Mutations in a helical minibinder against EA376_09720

A lysine on one of the target's strands lay at the heart of the site, meeting both helices of a 78-residue minibinder. The target was the UPF0235 protein EA376_09720 from Phycisphaerales, or possibly one domain of it. All structures and binding outcomes here were computed, and none was measured.

Target sequence: MSAAFVSDDGAGGALIRVKAVPGARSDEISGVLGDRLKVRISAPPEGGKANRAIAKLLARSLGVKPRDVELVAGPSSAEKTFRVAGAEAERVENALSGSS

Starting binder: MSEEGRRERKRLKRKIYKIREILNNLEERIFAEAKRIGQKSPVGKILVRILSRIISIAGELSLILYAIDRIIKEEEEQ

The two are predicted to dock like this:
Amino acid sequence: MSAAFVSDDGAGGALIRVKAVPGARSDEISGVLGDRLKVRISAPPEGGKANRAIAKLLARSLGVKPRDVELVAGPSSAEKTFRVAGAEAERVENALSGSS
Amino acid sequence: MSEEGRRERKRLKRKIYKIREILNNLEERIFAEAKRIGQKSPVGKILVRILSRIISIAGELSLILYAIDRIIKEEEEQ
């Protein structure tokens, strides 16, 4: 699944497709599941807490600022899409483990 | 009556938490198996599809828990 969970956003950044597992003990990236990056999140969904926790996890893993990672689809779904500003899709895929 | 309603909602929350925990444990075990046999294999593709559904259901259970908390909060504000 090369690049299946990451694509070009058309503006010099990348889109990351995520599958979010709720109720985890800690936040972690678990690997690739089909065409999505499986992430585990402990934060509850209320107030956007889970979405912010995922963005922070991705930012930390990519070495970018949290403000550079934003949710663009799926605010109430386990299937979410995040945009990373100023990072090439290939770089993002490699940083998040290129584990296809 | 109001106290009975709170007890029932707390019992429901506990059951939903337990079901979500079971789904998360099942997901972890099936994910390990999908990796072992290969996600692109015929059986692996089926496991990936099932895993996607299990994870989605767990997410919906989390939304139900949130909804129950909202109901309890609104009752307390009356």
């Amino acid at each position: 699944m090369s690049a299946a969970f990451v694509s070009d956003d058309g503006a010099g950044g990348a889109l990351i497709r995520v599958k979010a597992v709720p109720g985890a003990r800690s936040d972690e990236i678990s690997g690739v599941l089909g065409d999505r990056l499986k992430v585990r999140i402990s934060a509850p969904p209320e107030g956007g807490k889970a979405n912010r926790a995922i963005a922070k996890l991705l930012a930390r893993s990519l070495g970018v600022k949290p403000r550079d990672v934003e949710l663009v689809a799926g605010p109430s779904s386990a299937e979410k899409t995040f945009r990373v500003a100023g990072a090439e899709a290939e770089r993002v895929e490699n940083a998040l483990s290129g584990s296809s | 009556m109001s106290e009975e309603g709170r007890r029932e909602r707390k019992r429901l929350k506990r059951k939903i938490y337990k079901i979500r925990e079971i789904l998360n444990n099942l997901e972890e075990r099936i994910f390990a198996e999908a990796k072992r046999i290969g996600q692109k294999s015929p059986v692996g593709k089926i496991l990936v599809r099932i895993l996607s559904r299990i994870i989605s259901i767990a997410g919906e259970l989390s939304l139900i828990l949130y909804a129950i908390d909202r109901i309890i909060k609104e009752e307390e504000e009356q």

That lysine, the target's Lys38, formed a basic patch with Arg40 opposite the binder's first helix. The second helix ran past the target's Leu33, Lys19, Pro22 and Pro45. Each variant carried one binder mutation and was compared with the template, the best design up to that point.

With E27R applied, predicted binding fell sharply. Glu27, on the first helix, had formed salt bridges with the target's Lys38 and Arg40 and rested against the lysine. The variant could not be placed reliably on the target, so its contacts were unknown. A positive charge facing two others was the likely cause, and the mutation was dropped.

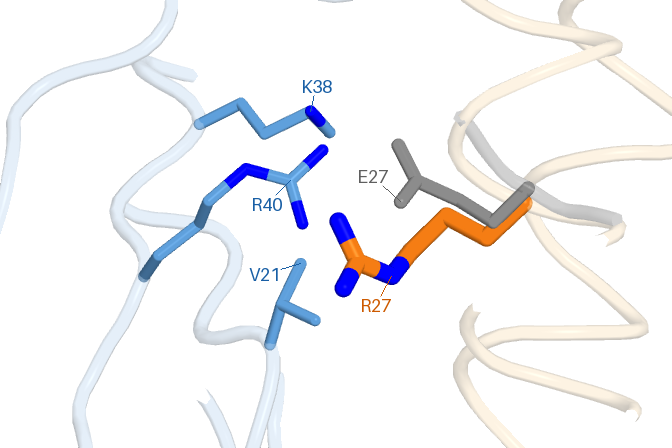
E27R laid onto the earlier design's pose near the target's Lys38 and Arg40, with the old side chain gray, the new one orange and target residues blue. The close-ups each come from a single predicted structure, whose polar contacts are dashed; the text follows the consensus of the predictions, so the two can differ.

S56M, on the second helix, underperformed the template in the prediction. Ser56 had hydrogen-bonded to the target's Lys19, whereas methionine lay against the target's Ala78 and Glu79. The backbone of the binder's Ser52 also lost its bond to Lys19. The new packing apparently did not repay the loss of two polar links, and serine stayed.

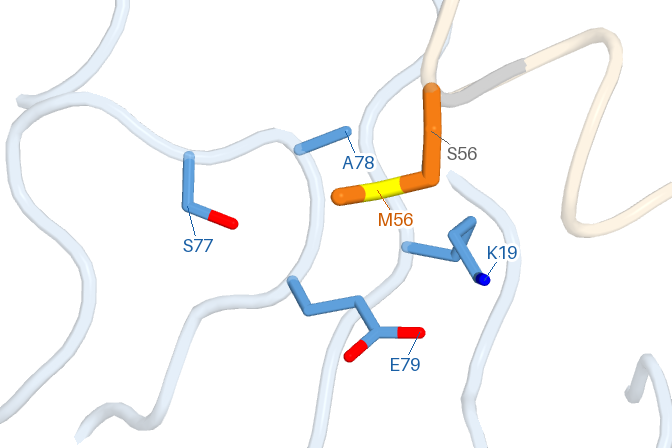
S56M with the target's Lys19, Ala78 and Glu79.

The E27D variant was expected to bind more tightly than the template. Aspartate kept the salt bridge to the target's Lys38 but gave up the packing on it and, in this model, the bridge to Arg40. The binder's Glu28 also stopped packing on Arg40. Fewer contacts did not explain a gain, though a shorter side chain may have fitted more easily. This variant became the template.

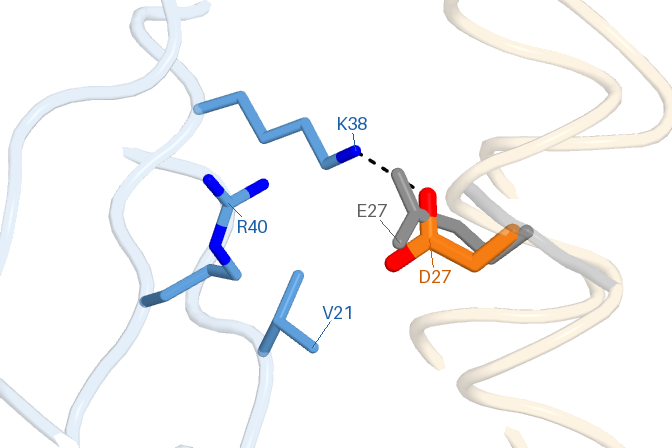
E27D with the target's Val21, Lys38 and Arg40.

With G59W applied, modelled binding improved. Gly59, on the second helix, had only grazed the target's Pro22. Tryptophan packed against the target's Ala20, Pro22, Pro45, Ala50, Ser77, Ala78 and Lys80, and hydrogen-bonded to the backbone of Ser76. The indole probably filled a hollow that glycine had left empty, its flat ring suiting the prolines and alanines and its NH supplying a donor. The template now carried E27D and G59W.

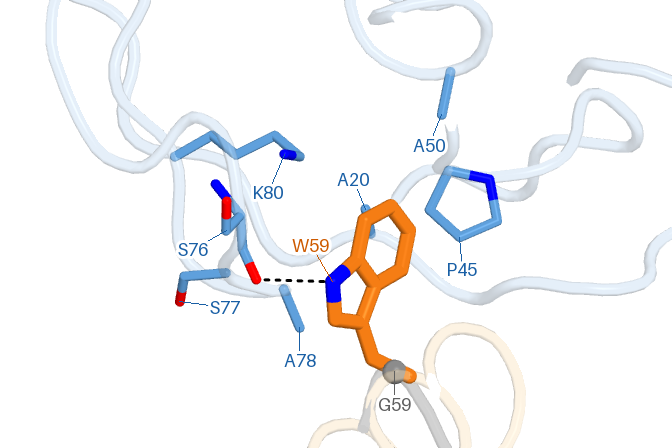
G59W among the target's Ala20, Pro45, Ala50, Ser76, Ser77, Ala78 and Lys80.

S56D roughly matched the template in predicted binding. The serine's hydrogen bond to the target's Lys19 became a salt bridge, but the new carboxylate also sat near the target's Glu79. Attraction and repulsion may have cancelled. Unlike methionine, aspartate preserved a polar link to the lysine, though it was not adopted.

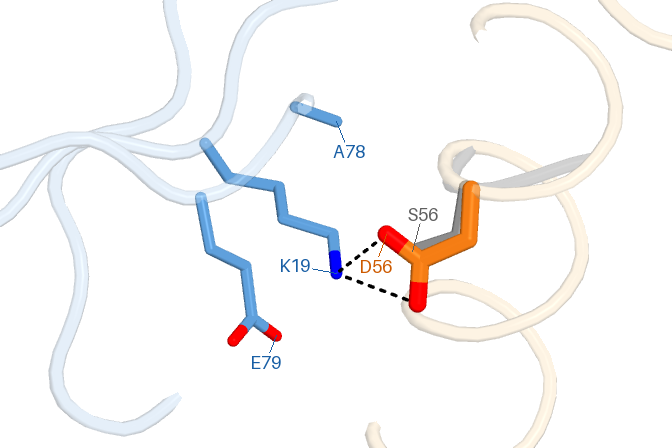
S56D with the target's Lys19, Ala78 and Glu79.

The Y66F variant was predicted to bind about as well as the template. Both rings, further along the second helix, lay against the target's Glu46. The tyrosine hydroxyl therefore seemed to contribute little, and the template was unchanged.

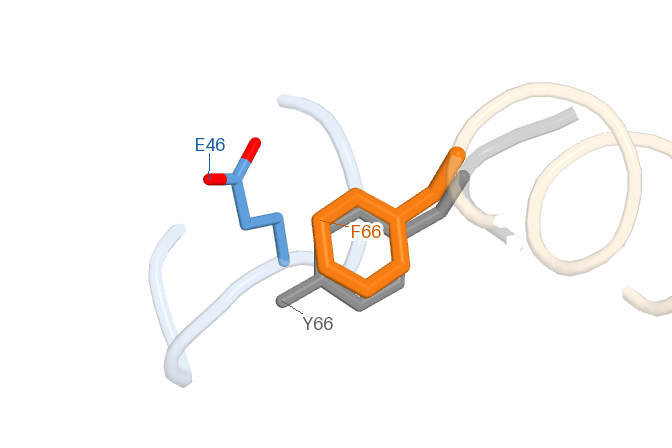
Y66F beside the target's Glu46.

With L51D applied, computed binding held about level. Leu51, on the second helix, had packed on the target's Leu33. Aspartate still touched that leucine and added a salt bridge to the target's Lys38. The ion pair perhaps only offset the cost of putting a charge against a nonpolar side chain. Leucine was retained.

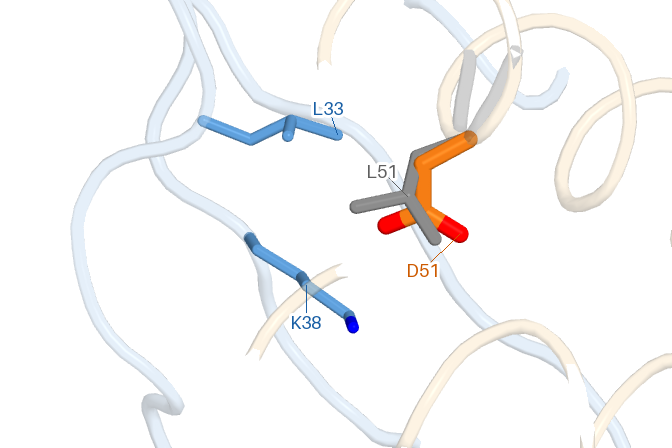
L51D with the target's Leu33 and Lys38.

S52D came out about even with the template in the prediction. The backbone at this position kept its hydrogen bond to the target's Lys19, while the side-chain bond became a salt bridge. As at position 56, the acid came close to the target's Glu79, which plausibly erased any benefit. Serine remained.

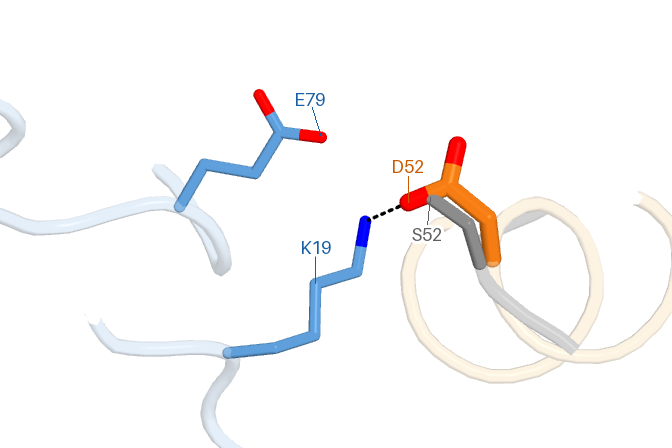
S52D with the target's Lys19 and Glu79.

The E28Q variant was expected to bind much as the template did. Glu28, on the first helix, had formed a salt bridge with the target's Arg40, which neutral glutamine scarcely reached. That bridge seemed dispensable, at least with the binder's Asp27 nearby. The mutation was not kept.

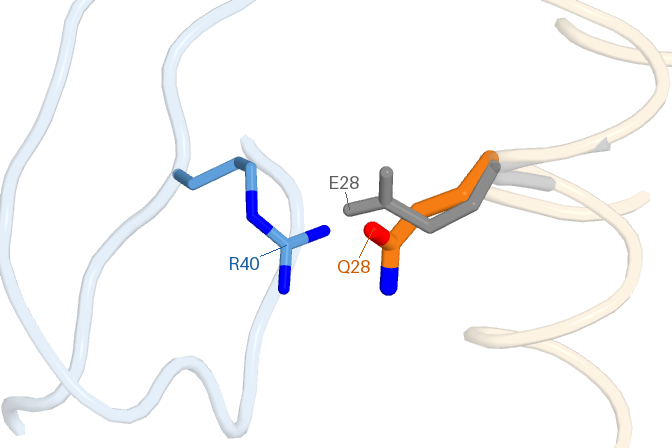
E28Q beside the target's Arg40.

With D27G applied, predicted binding was about the same. In the current template's model, Asp27 bridged both Lys38 and Arg40 of the target. Glycine made no lasting contact, but the binder's Glu28 picked up a salt bridge to Lys38 and may have compensated. An acid at position 27 was thus apparently optional in this setting, although reversing the charge had been costly. Aspartate stayed.

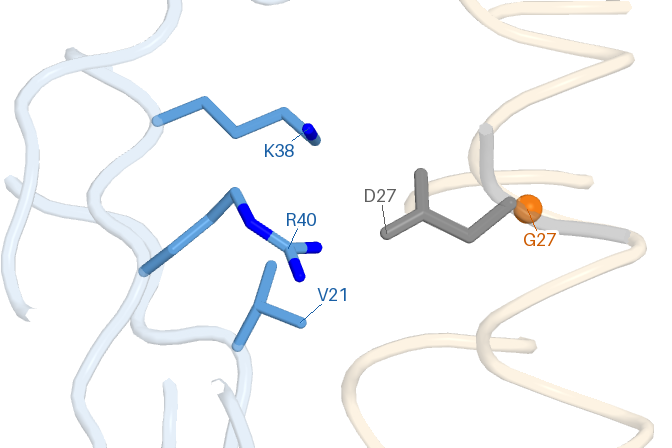
D27G with the target's Val21, Lys38 and Arg40.

F31Y was on a par with the template in modelled binding. Phe31, on the first helix, had covered the target's Ser30, Gly31, Leu33 and Lys38. Tyrosine kept the last two, exchanged the others for Val32 and hydrogen-bonded to that valine's backbone. This looked like an even trade, and phenylalanine was retained.

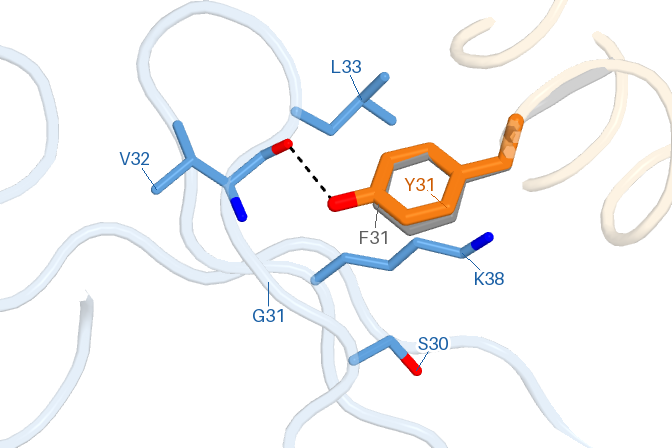
F31Y against the target's strand from Ser30 to Leu33, and Lys38.

The S52Y variant was predicted to bind about as tightly as the template. The backbone bond to the target's Lys19 survived, and the serine's side-chain bond gave way to packing on the target's Lys19, Leu33 and Arg36. Tyrosine also hydrogen-bonded to Asp35 and to the backbones of Leu33, Asp35 and Arg36. Why these additions brought no gain was unclear. The template kept serine.

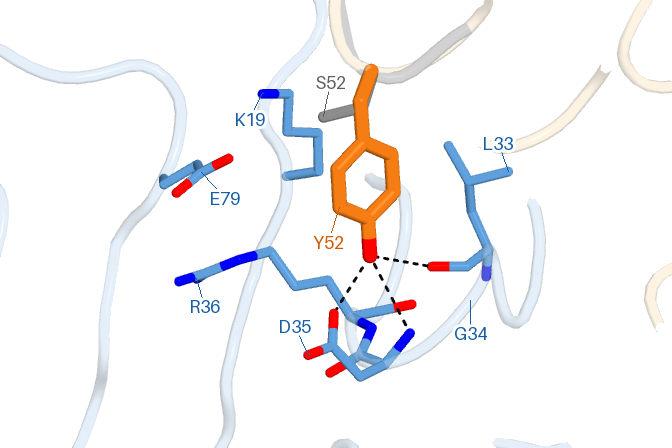
S52Y with the target's Lys19, Leu33, Asp35 and Arg36.

With L63P applied, predicted binding weakened. Leu63 had packed on the target's Pro45, a contact that proline did not sustain, and the binder's Trp59 lost touch with the target's Ala50. Proline lacks the amide hydrogen that a helix needs, so it probably distorted the second helix one turn from the tryptophan. The mutation was discarded.

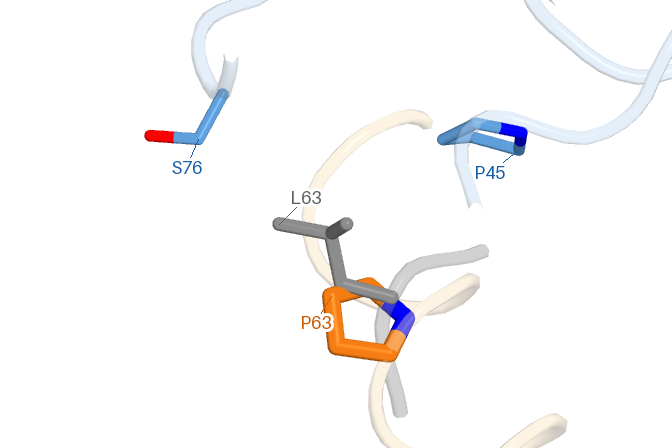
L63P near the target's Pro45 and Ser76.

E21S approximately equalled the template in computed binding. Neither glutamate nor serine at this first-helix position held a steady contact with the target, consistent with a residue outside the interface. The template was left as it was.

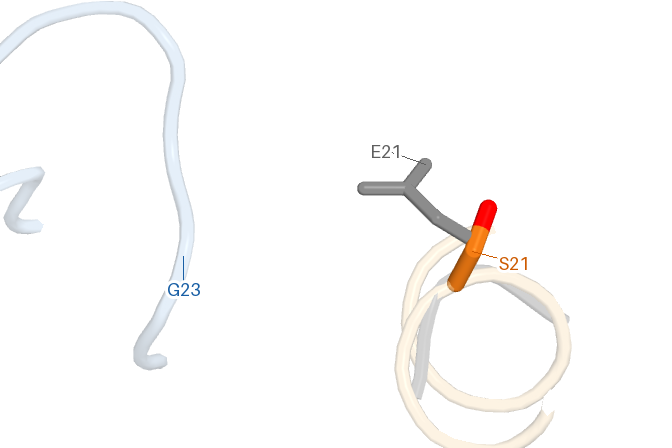
E21S near the target's Gly23.

The V48F variant was expected to bind less tightly than the template. Valine and phenylalanine both packed on the target's Leu33 from the second helix, so the contacts alone did not account for the decline. The ring may have been too bulky for the space. Valine stayed.

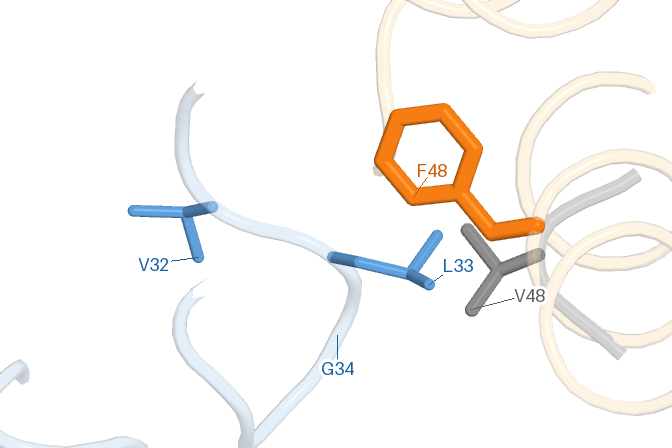
V48F with the target's Val32, Leu33 and Gly34.

With F31W applied, modelled binding was essentially maintained. Tryptophan kept the phenylalanine's contacts with the target's Ser30, Gly31, Leu33 and Lys38, and added Val32. Together with F31Y, this suggested a surface that accepted aromatic rings without rewarding extra size. The mutation was not carried forward.

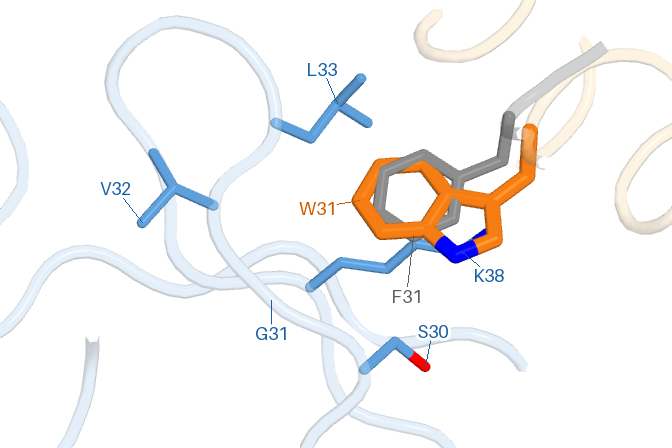
F31W against the target's Ser30, Gly31, Val32, Leu33 and Lys38.

A58R fell short of the template in the prediction. Like alanine, arginine packed on the target's Pro22 from the second helix, but it also brought a positive charge near the target's Arg40. The binder's Asn24 lost its hydrogen bond to the Pro22 backbone, and Glu28 lost its bridge to Arg40. Since those links could apparently be spared, at least in the case of Glu28, repulsion or crowding was the likelier cause. Alanine remained.

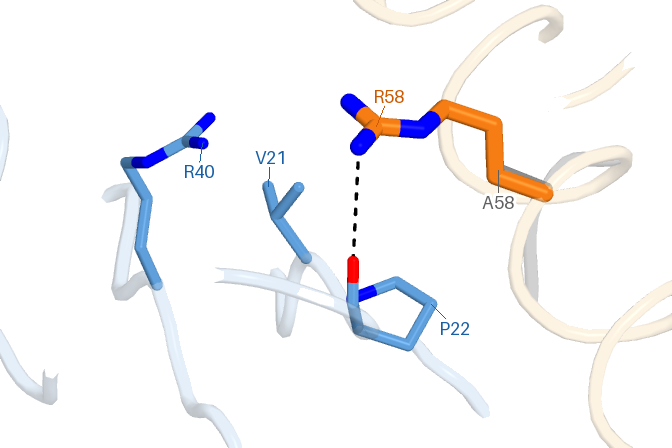
A58R with the target's Val21, Pro22 and Arg40.

The N24T variant was predicted to bind about as well as the template. Asn24, on the first helix, had hydrogen-bonded to the backbone of the target's Pro22. Threonine only brushed the target's Val21 and Pro22, while the binder's Glu28 gained packing on Arg40. The bond seemed either minor or compensated, and asparagine was retained.

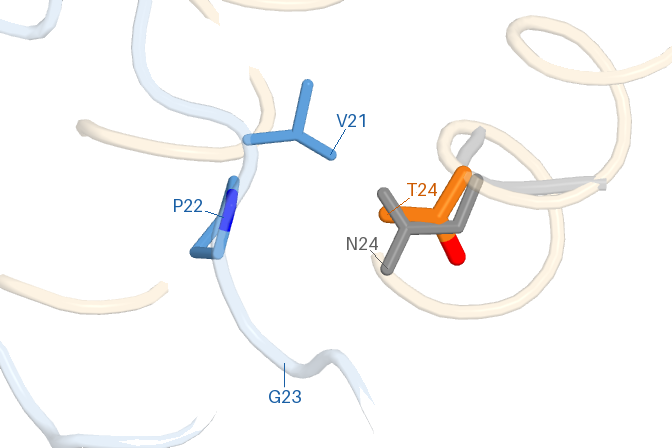
N24T with the target's Val21, Pro22 and Gly23.

The best design overall carried E27D and G59W. Its predicted binding was far better than that of the starting binder, and its interface was modelled with confidence.

Final binder: MSEEGRRERKRLKRKIYKIREILNNLDERIFAEAKRIGQKSPVGKILVRILSRIISIAWELSLILYAIDRIIKEEEEQ

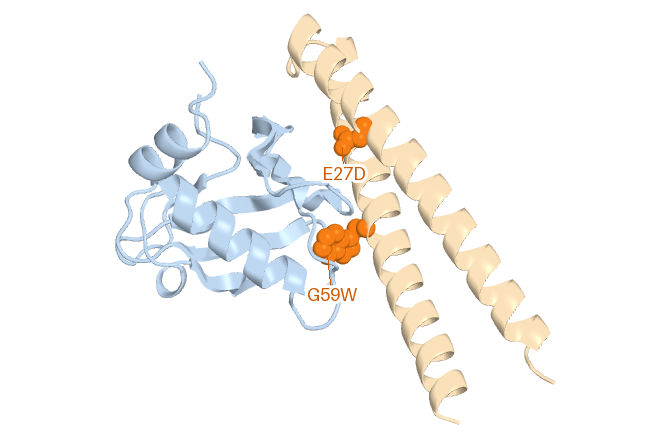
The final complex, with the target pale blue, the binder pale orange and the side chains that differ from the start as orange spheres.

The predictions favored a binder that filled the space among the target's Pro22, Pro45, Ala50 and Ala78 with tryptophan at position 59, accompanied by leucine at 63 on Pro45. Around the target's Leu33 they favored valine over phenylalanine at 48 and accepted all three aromatics tested at 31. Opposite the target's Lys38 and Arg40, aspartate at 27 did better than glutamate, and glycine was tolerated with Glu28 alongside. The target's Lys19 was suited by a small polar residue at 56 and by a backbone bond from 52, where the side chain could vary. The binder's Ile55 and Gln39 also held the modelled interface but went untested.

The changes to avoid were arginine at 27 or 58 near the basic patch, methionine at 56, a bulky ring at 48 and proline at 63. Extra salt bridges or hydrogen bonds from positions 31, 51, 52 and 56 brought no clear predicted gain.